Recognition of mannose-6-phosphate isomerase by a helical minibinder

The target was a mannose-6-phosphate isomerase from Actinomycetes, or possibly one domain of it. The site lay in loops, among them the C-terminal tail of the chain, and the binder was a helical protein of 67 residues.

Target sequence: MQTCEIPDNRKEDAVPNDGFHPDLRPNNRSTRKRVRHVRSSELDDDTSQSEGMHRFAAISGRTVGSEKLWMGETHVAPAVASANHHHGESETAIFVRSGHPDFVFHDGTGEVRVSTNPGDYVFIPPYLPHREENPSPDEPAVVVVARSTQEAIVVNLPELYSL

Starting binder sequence: GYLELAERYEARMKKLKRQIKETARKLRRTKSGEGRARYRKELKELKNKLITSTAFYKYTMYLYKNQ

Predicted starting complex, target first:
């Protein structure tokens, strides 16, 4: 742990009344001063789609103006697998809402398969090659996905390991 | 540790980059259809290995920076 090398970061100058005062910018004030609520009927399906995997955005720049967080859900048809890939610098958190998806990665010694149940949480670190699979022949899976970047960073890979 | 592992991936990446350049040169100089098909396949395989090694290098560096 490096405690003495963490800089006391530059303190942002205090800029009183620089245009971020709520009373001075009604439109931006209204947007930034409200809890944003996205109903399940309002999910944004104008996202990348692939055969057997349908992605819906709930929390995004388009839906609520978020700058860092993206959150949505993916519906995975039975017997469907994603390509091998990684998400670049994005941290990815997954909540299994229904179904039993598997997450497959290589730990340096072999392939590891993480099988899940509804209610489980999965964290995928930045840059880690992996894929997801729905091994069920007849049960779809629904996962909630949160990531630390607005852009979907997907770097497809031919394999999970190369050393 | 993590830095040693990252150095192994970096060395592998450097080797793969050299092999890609060499294979690309061979492809440009090859006239036969069978020879060109062979070098194209080899080049694709090398590029795939480079993409994966780069991912693991970056993941290993992520682990190092967050230990």
């Amino acid at each position: 742990m490096q405690t003495c090398e963490i800089p006391d970061n530059r303190k942002e100058d205090a800029v009183p009344n620089d245009g971020f005062h709520p009373d001075l910018r009604p439109n931006n004030r209204s947007t930034r001063k409200r809890v944003r609520h996205v109903r399940s009927s309002e999910l944004d399906d104008d996202t990348s789609q692939s055969e057997g995997m349908h992605r819906f955005a709930a929390i995004s720049g388009r839906t609520v103006g978020s700058e860092k967080l993206w959150m949505g859900e993916t519906h995975v048809a039975p017997a469907v697998a994603s390509a091998n890939h990684h998400h670049g610098e994005s941290e990815t958190a997954i909540f299994v809402r229904s179904g039993h998806p598997d997450f497959v990665f290589h730990d340096g010694t072999g392939e590891v398969r993480v099988s899940t149940n509804p209610g489980d949480y999965v964290f995928i670190p930045p840059y880690l090659p992996h894929r997801e699979e729905n091994p069920s022949p007849d049960e779809p899976a629904v996962v909630v996905v949160a990531r630390s970047t607005q852009e979907a960073i997907v770097v497809n890979l031919p394999e999970l390991y190369s050393l | 540790g993590y830095l040693e592992l990252a150095e192994r991936y970096e060395a592998r990446m450097k080797k793969l980059k050299r092999q890609i350049k060499e294979t690309a040169r061979k492809l440009r100089r090859t006239k036969s259809g069978e020879g060109r098909a062979r070098y194209r396949k080899e080049l694709k395989e090398l590029k795939n290995k480079l993409i994966t090694s780069t991912a693991f290098y970056k993941y290993t560096m992520y682990l190092y920076k967050n230990q």

One part of the site comprised target H86 and the loop P126, Y127, L128 and P129. The other was the tail, L157, P158, E159, L160, Y161, S162 and L163. All structures, and all judgments of whether a swap helped, hurt or left binding alone, were computed rather than measured. The starting design could not be placed on the target with confidence.

The first mutant, S53T, left predicted affinity about the same. The swap added a methyl group in the binder's second helix while preserving a hydroxyl. Neither version had a reliable placement, so there were no contacts to compare, and the starting design was retained.

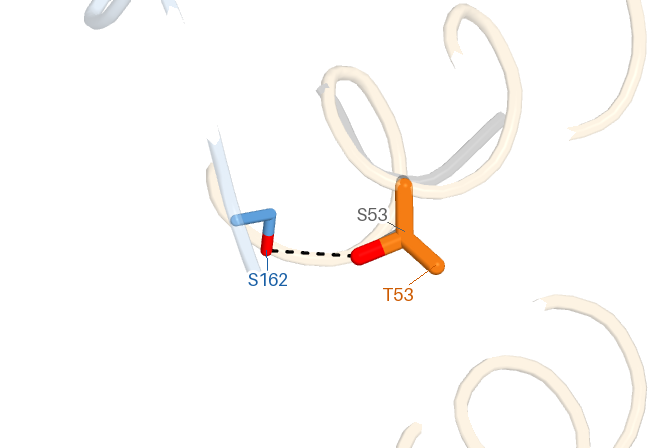
Binder swap S53T near target S162, with the old side chain gray, the new one orange and target residues blue. These views use one predicted model apiece and draw its polar contacts as dashes; the description keeps to bonds found in a majority of the models.

A mutant combining R12E, S53E, F56Y and Y62M was less likely to bind, by the model. It made the binder more negative and altered two aromatic positions, but its placement was also uncertain, and contacts could not explain the decline.

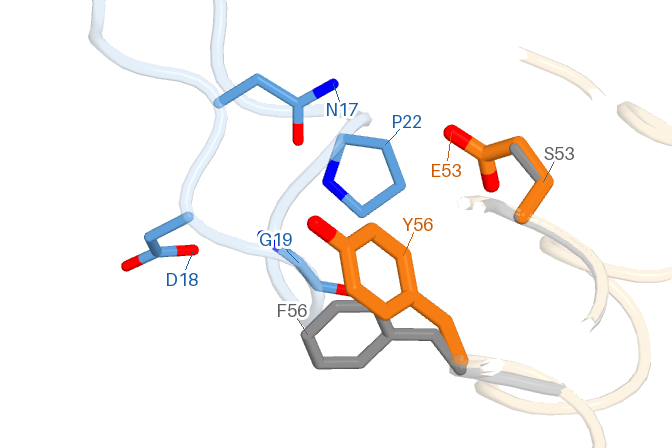
F56Y and S53E with target N17, D18, G19 and P22, the old binder laid onto the new pose.

Y9Q, Y59V and Y62E together came out behind the starting design in the prediction. Removing the tyrosines may have cost useful packing surface, although no dependable complex was available to support that reading.

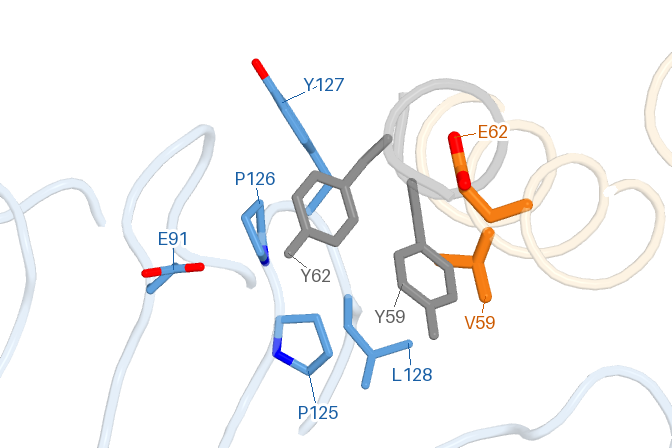
Y59V and Y62E with target E91 and P125 to L128.

The single swap T52V gave a predicted gain. The binder now took a defined position, with V52 of its second helix against target L157, P158, Y161 and S162. Valine has nearly the shape of threonine, with a methyl in place of the hydroxyl, and in this sequence context it may have settled more readily on the largely nonpolar tail. This mutant became the best design so far.

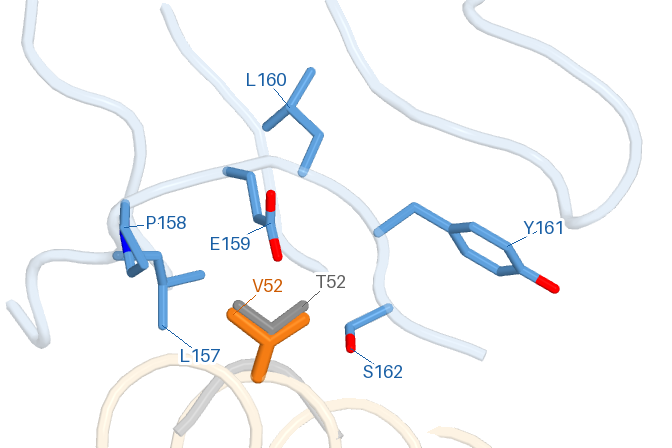
T52V beside target residues L157 to L163's neighbor S162.

Adding S53T, F56A and Y59F brought a large predicted loss. Binder F56 had rested on target P129, L160 and Y161, binder Y59 had covered P125, Y127 and L128, and binder S53 had only grazed S162. The mutant could no longer be placed reliably. Shortening residue 56 or removing the hydroxyl at 59 could have been responsible, but the effects were not separated.

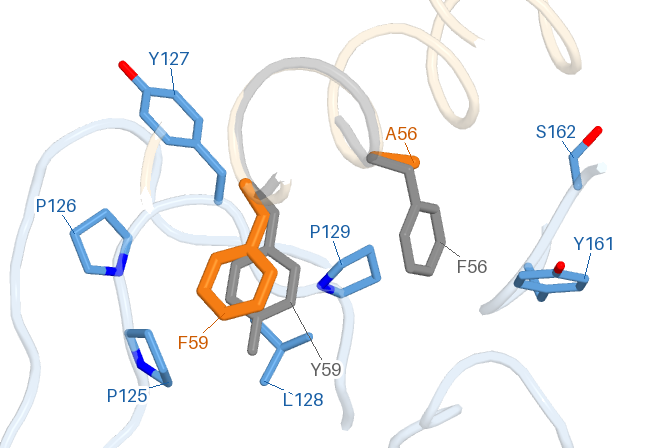
Y59F and F56A laid onto the earlier pose, with target P125 to P129, Y161 and S162.

With R12S, F56I, K58Y and Y59V, predicted affinity was far lower. Binder R12, in the first helix, had hydrogen-bonded to target S162 and lain against L163, while binder K58 had leaned on Y127. These residues changed along with the rings at 56 and 59, and no clear binding mode remained, perhaps because both parts of the site were disturbed at once.

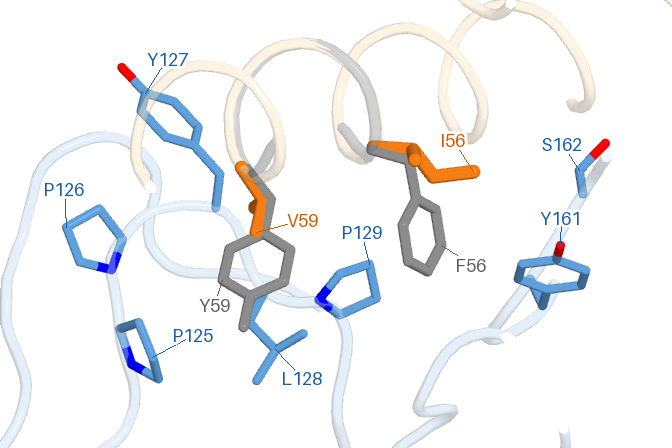
F56I and Y59V laid onto the earlier pose, with target P125 to P129, Y161 and S162.

The mutant carrying L5F, K49Q, A55T and F56P fell far behind in the prediction. Binder L5, K49 and A55 had made only glancing contacts, whereas F56 had been well packed. Proline lacks the backbone NH needed within a helix, making F56P a plausible cause of the now uncertain placement, though crowding at 55 could also have contributed.

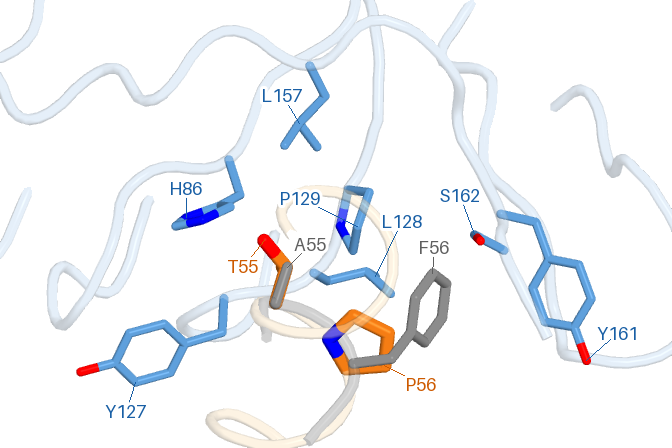
A55T and F56P laid onto the earlier pose, with target H86, Y127 to P129, L157, Y161 and S162.

Y9L, I51M and K58E produced a predicted loss. Binder L9 still met target L163, as the tyrosine had, but the binder shifted. Residue 51 left target V155 and L157 for Y127, and E58 made no lasting contact where lysine had touched Y127. Binder F56 also lost target L160, and Y59 lost P125. The shifted arrangement apparently fitted less well, and T52V remained the only swap carried forward.

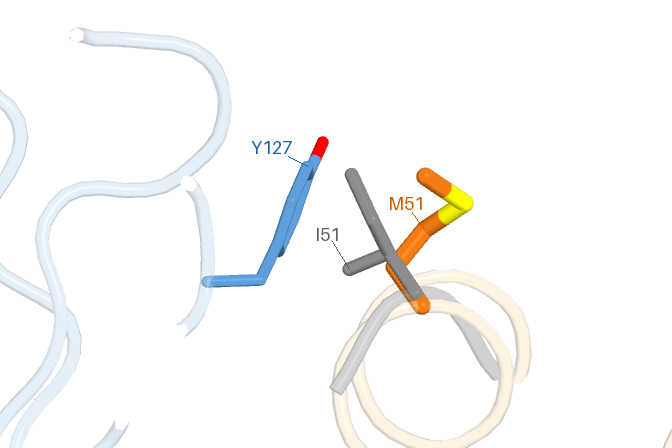
I51M with target Y127, the old binder laid onto the new pose.

K58Q alone made the design much less likely to bind, by the model. Lysine had lain against target Y127, and with glutamine the complex became poorly defined. The long aliphatic stem and positive charge of lysine both suit an aromatic ring, and this version of the interface may have depended on that pairing.

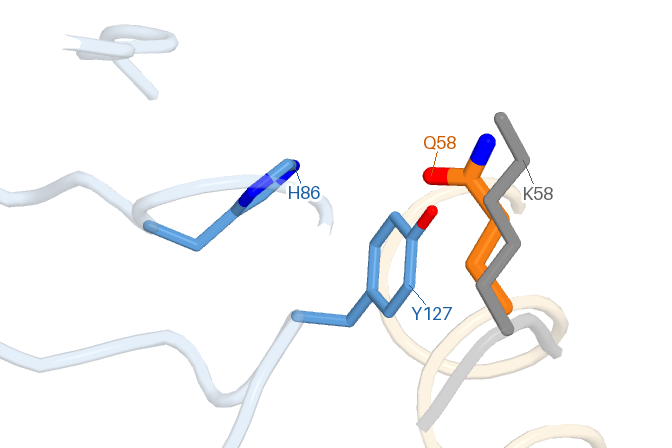
K58Q with target H86 and Y127.

A large predicted loss followed L5Q, R8K, K49G and K58D. Binder L5 and R8 had brushed target L163, and K49 had brushed S162. The mutant had no trustworthy placement. Replacing K58 beside Y127 was a likely contributor, given the preceding result, and glycine may also have loosened the second helix.

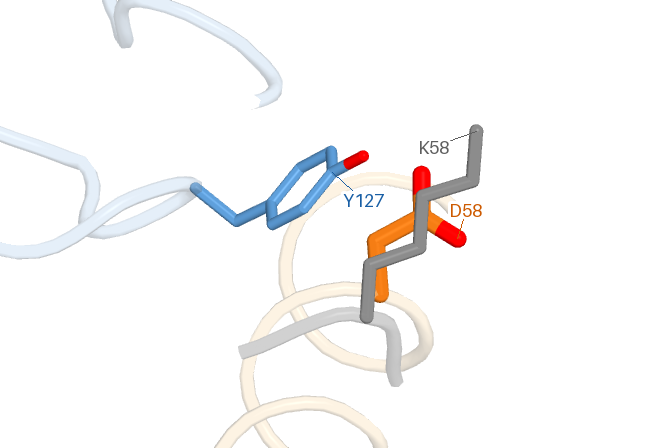
K58D with target Y127.

The combination Y9H, R12H and F56N brought a large predicted gain. Binder H9 kept the tyrosine's contact with target L163 and added Y161. H12 preserved both the arginine's hydrogen bond to S162 and its packing with L163. N56 gave up the phenylalanine's contact with P129 but stayed against Y161 and hydrogen-bonded to the backbone of L160 and S162. Binder R8 and A55 also drew onto target L163 and L157, respectively.

Loops often leave backbone groups without partners, and an asparagine amide can both donate and accept hydrogen bonds. It may therefore have fixed the tail more precisely than a nonpolar ring could, although the gain belonged to the three swaps jointly. All three joined T52V in the best design so far.

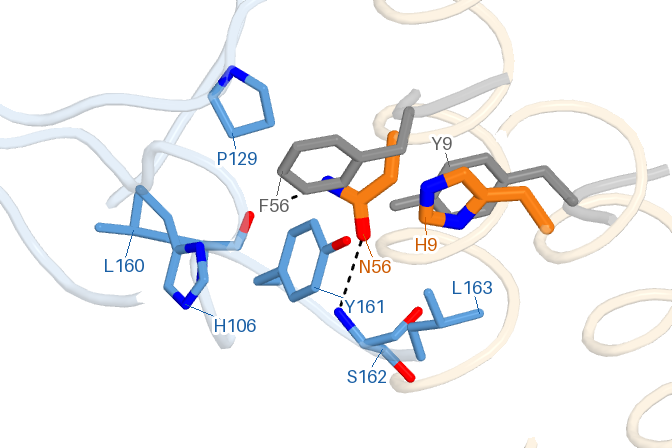
F56N and Y9H with target H106, P129 and L160 to L163.

On this background, L5S, H12D and Y62F lowered predicted affinity sharply. Binder H12 had held target S162 and L163, Y62 had rested on P125 and P126, and L5 had been peripheral. The mutant's position was uncertain. Aspartate may have been too short, or unwelcome near the target's terminal carboxylate, but the other swaps could not be excluded.

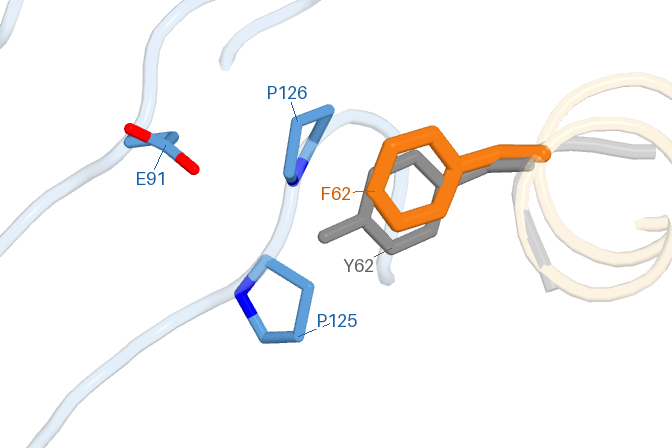
Y62F laid onto the earlier pose, with target E91, P125 and P126.

K58Q was then tried on the design containing H9, H12 and N56, and it came out about level in the prediction. Glutamine lay against target Y127 as lysine had, though binder Y62 lost contact with P125. A previously damaging swap was thus tolerated, possibly because a better hold on the tail reduced the dependence on lysine. It was not adopted at this step.

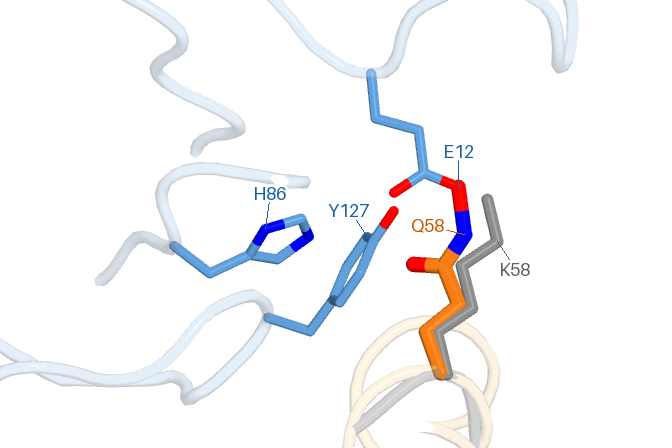
K58Q with target E12, H86 and Y127, the old binder laid onto the new pose.

The A55F mutant was far less likely to bind, by the model. Alanine had sat against target L157, whereas phenylalanine reached H86 and Y127 instead, and a backbone hydrogen bond appeared between binder K49 and target S162. The new contacts did not compensate. The position probably suited a small side chain that let the helix lie close to L157, and alanine was kept.

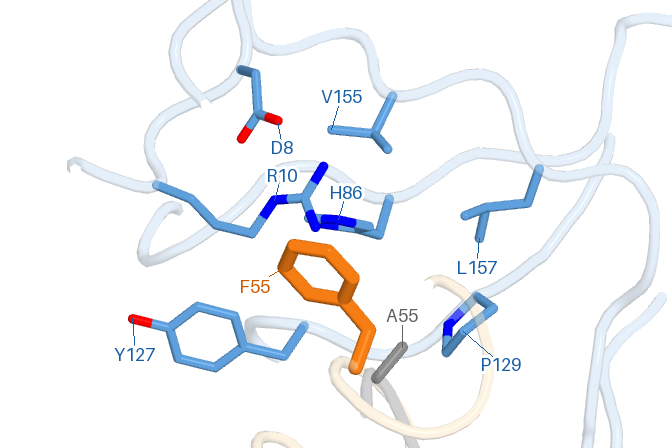
A55F with target D8, R10, H86, Y127, P129, V155 and L157.

H12R, I51M, V52T and K58E together gave a large predicted loss. Binder V52 had nestled among target L157, P158, E159, Y161 and S162, and I51 had skimmed N156 and L157. H12 had engaged the end of the tail, and K58 had met Y127. No reliable complex survived the swaps. An acidic residue at 58 again accompanied a loss, but its share could not be isolated.

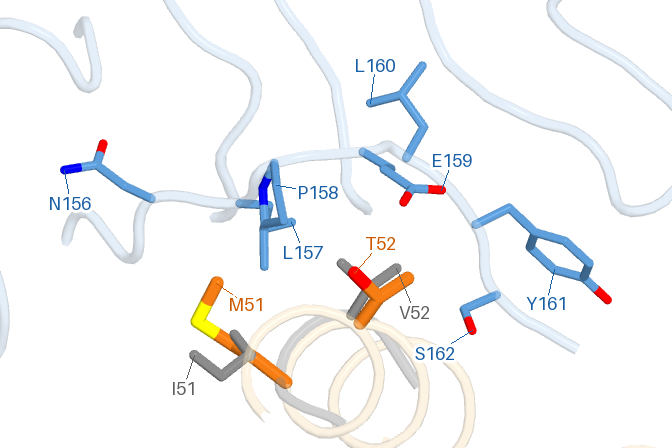
V52T and I51M laid onto the earlier pose, with target N156 to S162.

The mutant with K14E, V52T, S53T and K58Q came out ahead in the prediction. Where binder S53 had scarcely reached target S162, T53 packed against it and hydrogen-bonded to its backbone, and binder H9 gained a bond to that backbone too. T52 kept E159, Y161 and S162 but released L157 and P158, with binder I51 taking up P158. Q58 stayed on Y127, which binder Y62 now also touched, while Y59 and Y62 lost P125. Residue 14 had no persistent target contact in either form.

With the tail held by hydrogen bonds, valine at 52 was apparently no longer needed. S53T had made no clear difference at the start, so context probably mattered, and no single swap could be credited. All four were carried into the best design so far.

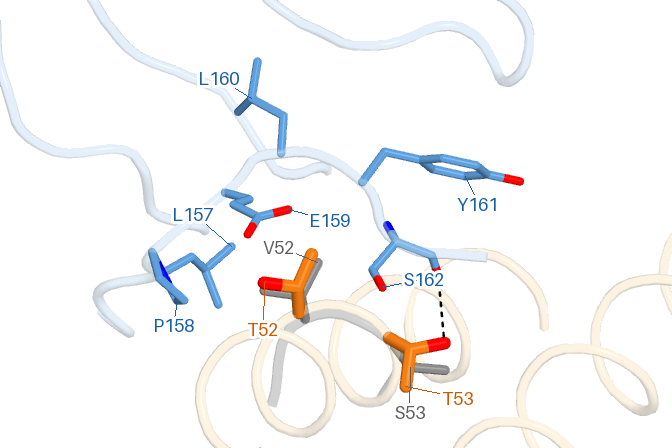
V52T and S53T with target L157 to S162.

Predicted affinity was lower with T53Q. Glutamine retained the packing and backbone hydrogen bond at target S162 and also bonded to its side chain, but binder H12 lost its own bond to that serine. The longer residue seemed to compete with an existing partner, and its flexibility may have added a cost.

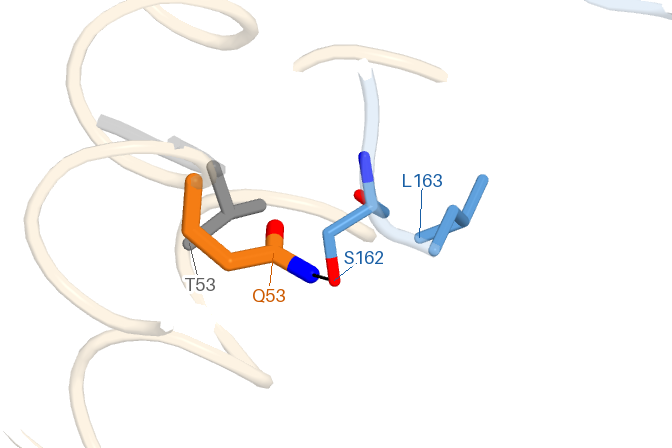
T53Q with target S162 and L163.

Y59E caused a large predicted loss. The tyrosine had spread across target Y127, L128 and P129, and with glutamate the binder had no well-defined position. A charged side chain was presumably a poor substitute for a broad ring on this mostly nonpolar loop.

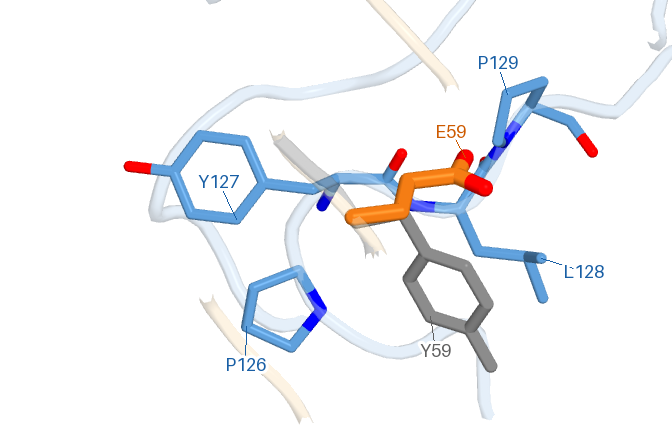
Y59E laid onto the earlier pose, with target P126 to P129.

The best design overall carried Y9H, R12H, K14E, S53T, F56N and K58Q, with position 52 returned to its original threonine. It came out far ahead of the start in the prediction, and its interface was modelled with confidence.

Final binder sequence: GYLELAERHEAHMEKLKRQIKETARKLRRTKSGEGRARYRKELKELKNKLITTTANYQYTMYLYKNQ

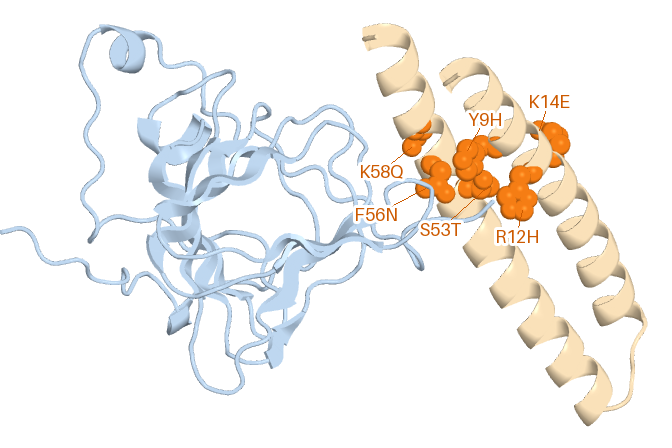
The whole final complex, with the target pale blue, the binder pale orange and side chains that differ from the start as orange spheres.

The predictions favored a binder that held the target's tail with compact polar side chains and covered the neighboring loop with aromatic ones. Target S162 was the focus, receiving hydrogen bonds from binder H9, H12, T53 and N56, with N56 also reaching the backbone of L160. Around these, binder R8, H9 and H12 enclosed target L163, N48 and I51 met P158, and a small alanine at 55 fitted against L157. Position 52 was served by a small branched residue, valine in the early interface and threonine in the later one. On the loop, the predictions favored tyrosine at 59 over target Y127 to P129, supported by binder Y62 and by lysine at 58, or glutamine once the tail was well held.

The single swaps argued against a bulky ring at 55, a longer side chain at 53 that competed for S162, and an acid at 59. Acids at 12 or 58 and proline at 56 also appeared only in predicted losses, though always alongside other swaps. Added contacts did not by themselves mean a predicted gain, and the value of a swap depended on how the rest of the binder held the site.